# Exploring a minibinder's interface with a death-on-curing toxin

The target was a bacterial death-on-curing family toxin from a type II toxin-antitoxin system.

Target sequence: MTYTYLTVEQVLEIHSDQIKQTGGSPGIIAMGALESALARPRLGYYHSLIEEATAFLESLATNHPFLDGNKRVAFLATDLFLRLNGFSINCDADEANRFIRNILEDRQDRFDRVRNWLKAHVVPTPS

Starting minibinder sequence: SEKIKQFRIKVLYSLLKFLRKMMEKEKKKMGKKYFSSSEVYKLYFKLRKEYRKNPEFKKLLKEYQ

All structures and outcomes here were predicted rather than measured, and real binding may differ.

## 1. K17R

The first candidate carried K17R in the binder's first helix, where the lysine had no steady contact with the target. The replacement was predicted to favor binding over the starting design.

The arginine lay against target D17 and Q21 and formed a salt bridge with D17. Nearby, binder F18 shifted from target Q10 and E13 to D17 and L76, and binder L19 met target L80. Arginine's long reach and broad charged tip probably anchored this stretch of helix. The candidate became the best design so far.

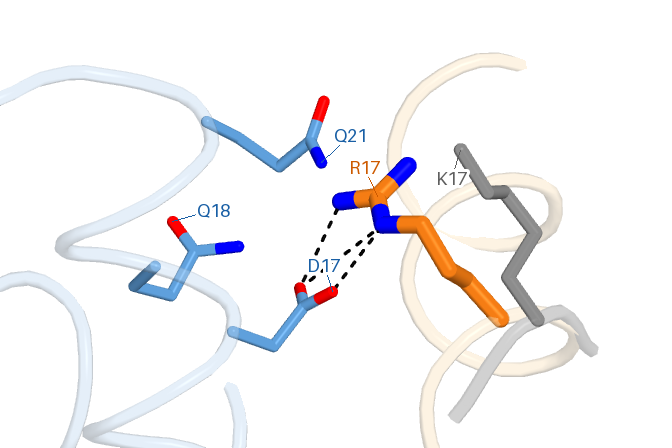
K17R, with the old side chain in gray, the new one in orange and target D17, Q18 and Q21 in blue. Throughout, dashed lines are the polar contacts of just the one model drawn; the description keeps to bonds found in a majority of the models.

## 2. F7Q

F7Q replaced a ring in the binder's first helix that rested on target F75, C91, D92, A93 and A96. This variant was predicted to be a far weaker binder than the best design so far.

It could not be placed reliably on the target. The patch is largely nonpolar, and a polar amide was probably a poor substitute for a broad hydrophobic ring. The binder kept F7.

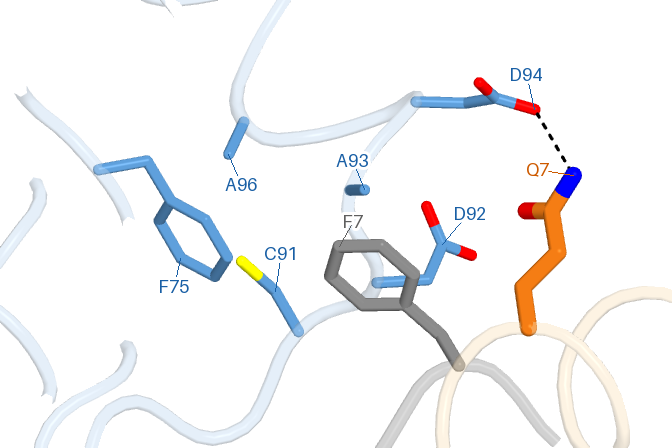
F7Q with target F75, C91, D92, A93, D94 and A96.

## 3. L19F

Binder L19, in the first helix, touched target L80, and L19F enlarged it to an aromatic ring. Computationally, this candidate bound much less favorably than the best design so far.

The ring still touched target L80, but binder F18 slid back toward target Q10 and E13, and binder M22 lost target Q10. The rigid bulk may have disturbed the fit of its neighbors. Leucine was retained.

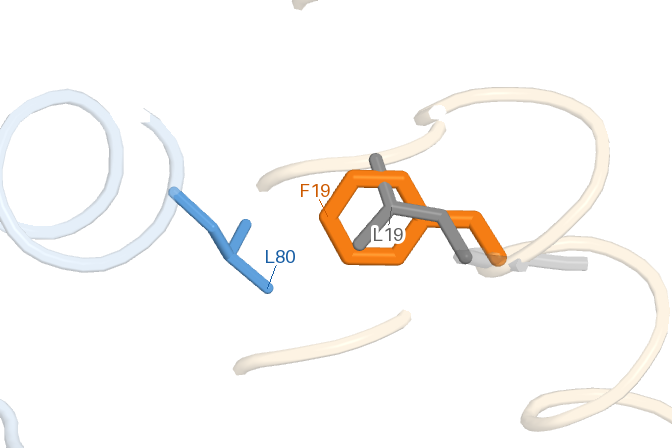
L19F beside target L80.

## 4. M22Q

M22Q changed a methionine in the binder's first helix that lay across target Q10, E13, I14 and L80. In silico, the replacement was expected to lower affinity.

The glutamine only grazed target Q10 and E13 and lost I14 and L80, while binder L19 also parted from target L80. Although similar in length, glutamine probably could not match methionine against the two hydrophobic residues. The replacement was dropped.

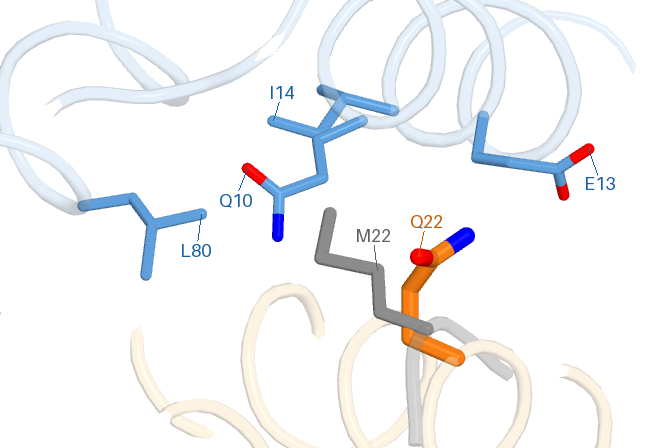
M22Q among target Q10, E13, I14 and L80.

## 5. I4Y

Near the start of the first helix, I4Y replaced binder I4, which sat against target C91 and D92. The change was predicted to strongly disfavor binding.

The tyrosine kept both contacts, added target N90 and formed a hydrogen bond to target E95. These gains did not explain the result, and they showed that a side chain can touch more of the target without improving a design. Isoleucine stayed.

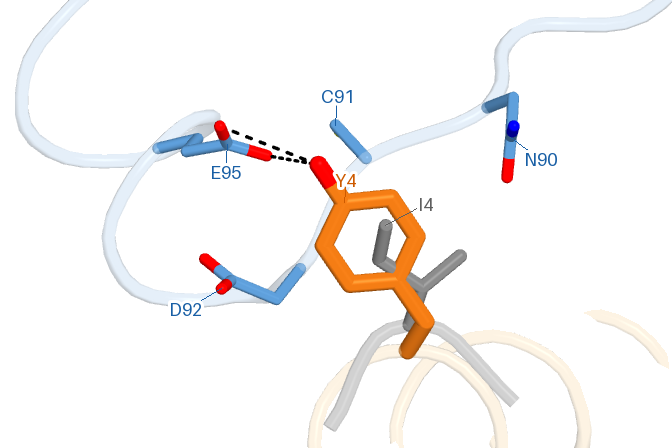
I4Y with target N90, C91, D92 and E95.

## 6. F7M

F7M put a flexible hydrophobic chain in place of the binder ring that covered target F75, C91, D92, A93 and A96. The variant was modelled as a much weaker binder than the best design so far.

No dependable binding arrangement emerged. Together with F7Q, this suggested that hydrophobicity alone was insufficient and that the patch needed the flat, rigid shape of a ring. The candidate was set aside.

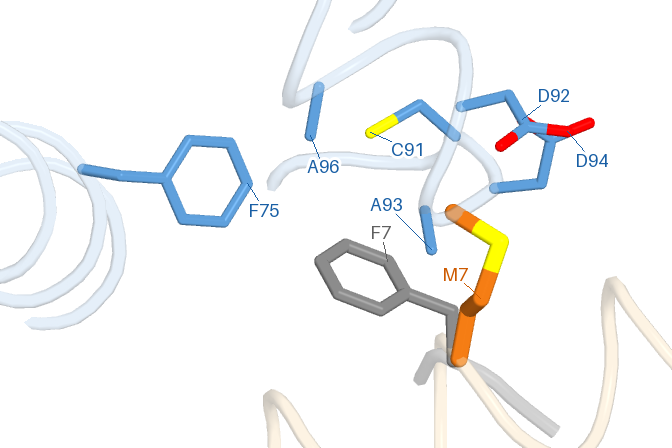
F7M laid onto the earlier design's pose, with target F75, C91, D92, A93, D94 and A96.

## 7. L43V

In the third helix, binder L43 leaned on target R83 and L84, and L43V shortened it. The computed binding compared unfavorably with that of the best design so far.

The valine held target L84 but lost R83, which binder L47 touched instead. The salt bridge from binder K29 to target E9 also disappeared. Valine was probably too short to span both of leucine's partners, and it was not adopted.

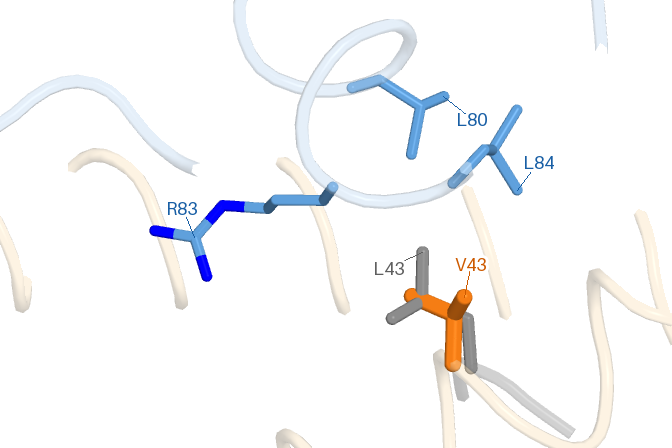
L43V near target L80, R83 and L84.

## 8. L43A

L43A trimmed the same binder leucine, the partner of target R83 and L84, to a methyl group. In silico, affinity was expected to fall sharply.

The alanine reached only target L84. Contacts appeared elsewhere, including binder K46 with target T125, but binder K3 and I4 came away from the target loop around D92. Removing so much bulk may have tilted the binder and loosened a distant part of the interface. Leucine again remained.

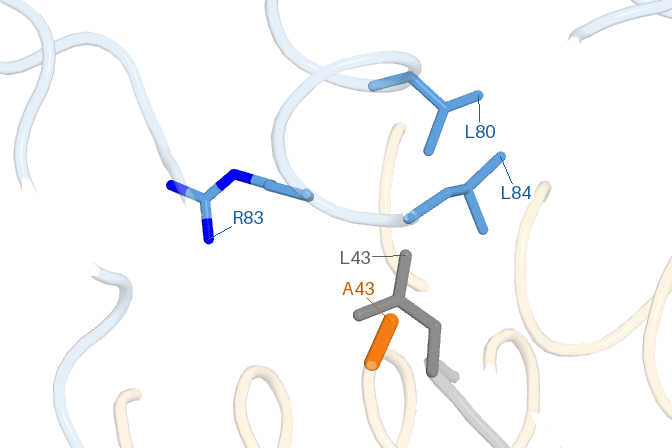
L43A near target L80, R83 and L84.

## 9. R17N

R17N replaced the binder arginine that touched target Q21 and formed a salt bridge with target D17. In the prediction, this replacement disfavored binding.

The asparagine scarcely reached either residue, and the salt bridge was gone. Binder F18 returned to target Q10 and E13, and binder L19 lost target L80, reversing shifts seen with K17R. Since lysine had also failed to hold target D17, the position seemed to need arginine's shape as well as its charge. Arginine was kept.

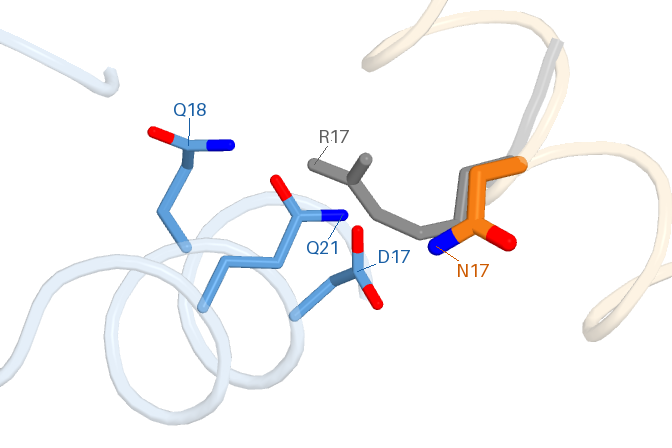
R17N with target D17, Q18 and Q21.

## 10. K3Y

Binder K3, at the beginning of the first helix, rested against target D92, and K3Y made it aromatic and uncharged. Computationally, this candidate bound far less favorably than the best design so far.

Its position on the target was too uncertain for contacts to be interpreted. A positive charge may have been useful beside acidic target D92, or the ring may have been hard to accommodate. The binder retained K3.

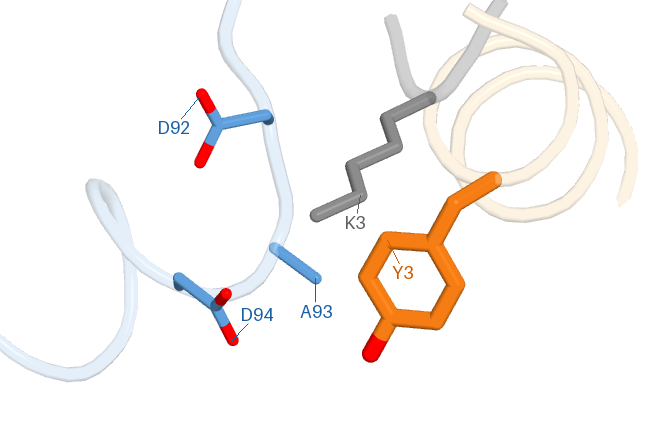
K3Y beside target D92, A93 and D94.

## 11. L43F

L43F placed a larger side chain where the binder's leucine met target R83 and L84. The replacement was expected to reduce affinity.

The ring kept both partners and added target L80. However, binder L19 lost that same residue, binder F18 lost target L76, and binder R17 sat less closely against target D17. The ring seemed to gain its contact at the first helix's expense. Leucine, which had fared better than both smaller and larger residues, stayed.

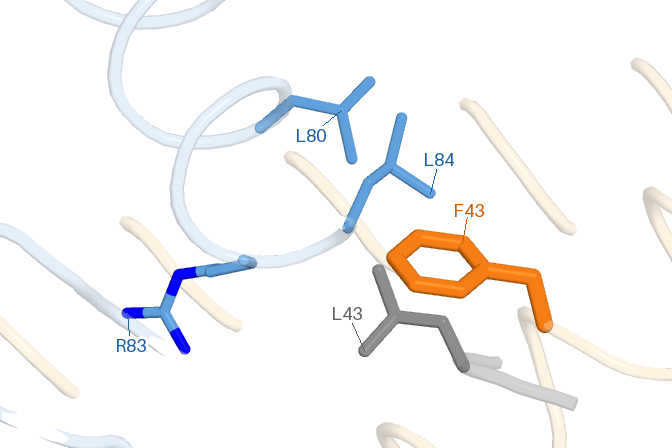
L43F with target L80, R83 and L84.

## 12. L15R

L15R introduced a positive charge midway along the binder's first helix, where leucine nestled against target L80 and R83. It was predicted to weigh heavily against binding.

The candidate had no trustworthy placement on the target. A likely reason was that arginine would bury a charge against hydrophobic target L80 while approaching the like charge of target R83. The replacement was discarded.

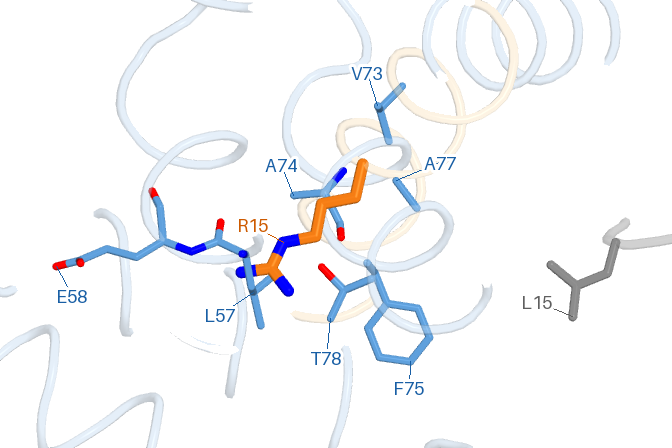
L15R laid onto the earlier design's pose, with target L57, E58, V73, A74, F75, A77 and T78.

## 13. F18I

Binder F18, in the first helix, touched target I14, D17 and L76, and F18I exchanged its ring for a smaller branched chain. This variant was predicted to be a stronger binder than the best design so far.

The isoleucine kept target I14 and D17 and gave up L76, so the contacts alone did not explain the gain. The ring had switched partners between candidates, and a compact hydrophobic residue may have fitted more easily. The K17R/F18I binder became the best design so far.

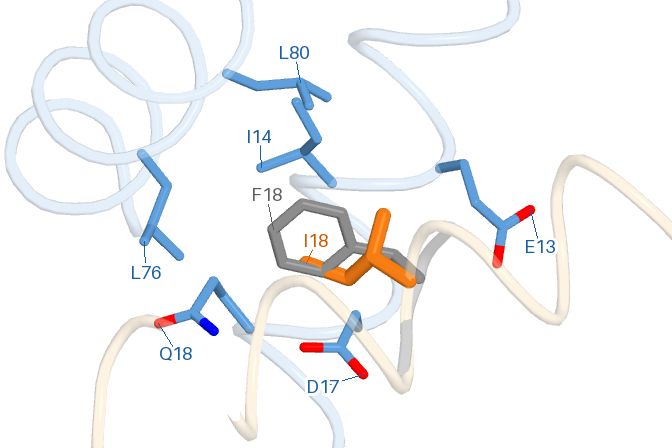
F18I among target E13, I14, D17, Q18, L76 and L80.

## 14. K29R

Late in the first helix, binder K29 formed a salt bridge with target E9, and K29R changed its shape while preserving its charge. Computationally, the candidate bound comparably to the best design so far.

The arginine only brushed target E9. The original bridge probably contributed little, as is common for charge pairs exposed to water. With no gain, lysine was retained.

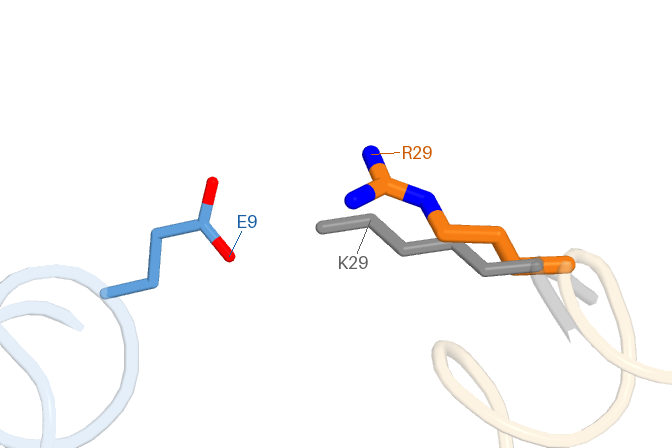
K29R beside target E9.

## 15. L19M

L19M substituted an unbranched chain for the binder leucine that touched target L80. In silico, affinity was expected to stay about the same.

The methionine maintained that contact. Binder E26 gained a hydrogen bond to target Q10 and binder I18 reached target E13, while binder R17 lost some close contact with target D17. A flexible hydrophobic chain apparently adapted where the rigid ring of L19F had not. The best design so far was unchanged.

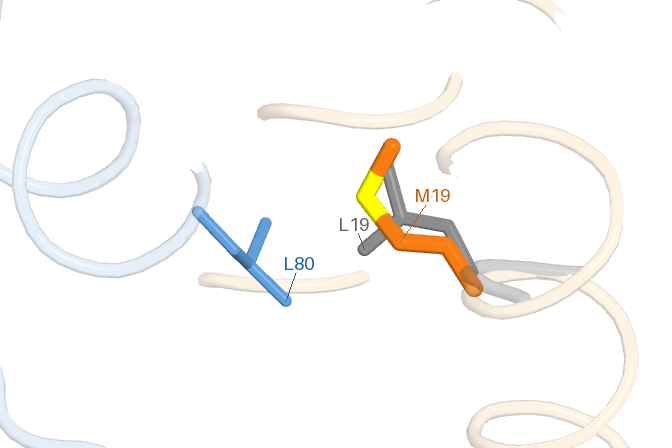
L19M beside target L80.

## 16. E39M

In the third helix, binder E39 lay against target T4, and E39M removed its negative charge. The replacement had a neutral predicted influence on binding.

The methionine touched the same threonine, and no other contacts changed. This suggested that the contact did not depend on charge. The replacement was not carried forward.

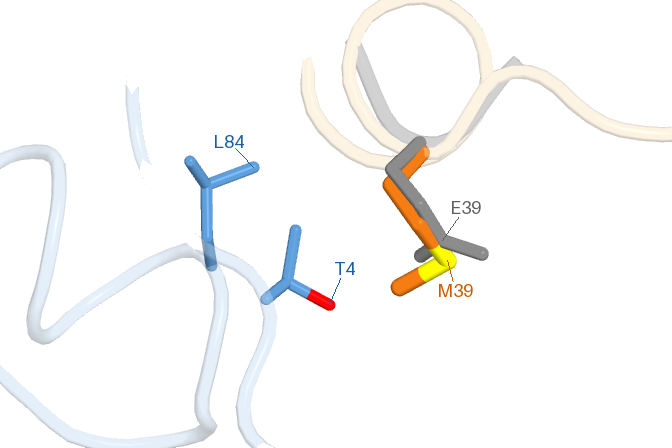
E39M with target T4 and L84.

## 17. F7Y

F7Y added a hydroxyl group to the binder ring seated on target F75, C91, D92, A93 and A96. In predicted binding, the variant was essentially no different from the best design so far.

The tyrosine preserved all of those contacts. Set beside the glutamine and methionine candidates, this pointed to the aromatic ring as the important feature. The hydroxyl brought no evident benefit, and phenylalanine stayed.

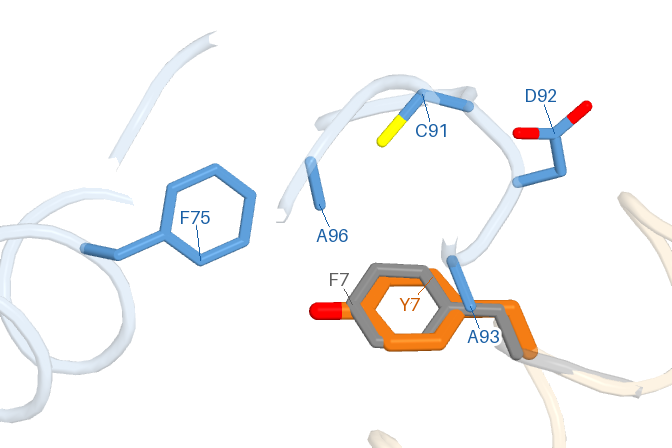
F7Y with target F75, C91, D92, A93 and A96.

## 18. K21Y

K21Y replaced a lysine in the binder's first helix that rested on target E13. The computed binding was on a par with that of the best design so far.

The tyrosine made only glancing contact with target D17 and K20, while binder K25 settled against target E13 and binder I18 reached target L76. The position probably mattered little, or its neighbors compensated. Lysine was kept.

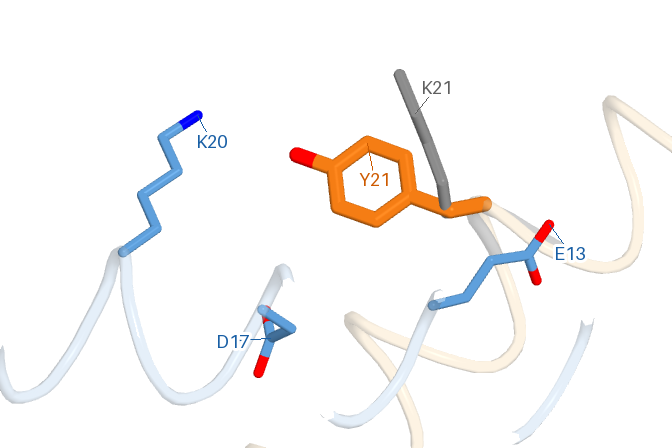
K21Y near target E13, D17 and K20.

## The final design and what the target wants

The best design overall carried K17R/F18I. It was predicted to bind far better than the starting design, and its interface was modelled with confidence.

Final sequence: SEKIKQFRIKVLYSLLRILRKMMEKEKKKMGKKYFSSSEVYKLYFKLRKEYRKNPEFKKLLKEYQ

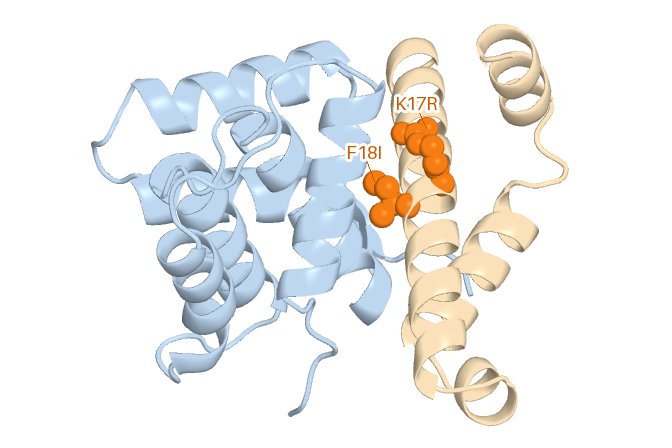
The whole final complex, with the target in pale blue, the binder in pale orange and the side chains changed by K17R/F18I as orange spheres.

The predictions favor an interface carried mainly by the binder's first helix, with support from the third. Binder position 7 calls for an aromatic ring, phenylalanine or tyrosine, against target F75 and the stretch from C91 to A96. At binder position 17 they favor arginine, paired with target D17, and at position 18 isoleucine over phenylalanine, against target I14 and D17.

Around target I14, L80, R83 and L84, the predictions favor medium-sized hydrophobic side chains on the binder: leucine at 15 and 43, leucine or methionine at 19, and methionine at 22. They also favor keeping binder K3 and I4 beside target D92, although only tyrosine was tried in their place. Binder R8 formed hydrogen bonds to target S88 and the backbone of I89, but its importance was never tested. Binder positions 21, 29 and 39 each tolerated the one replacement tried, without gain.

The binder changes that the predictions argue against are removing the ring at 7, putting a short neutral residue at 17, bringing positive charge to 15 or polarity to 22, shrinking 43, and adding aromatic bulk at 3, 4, 19 or 43.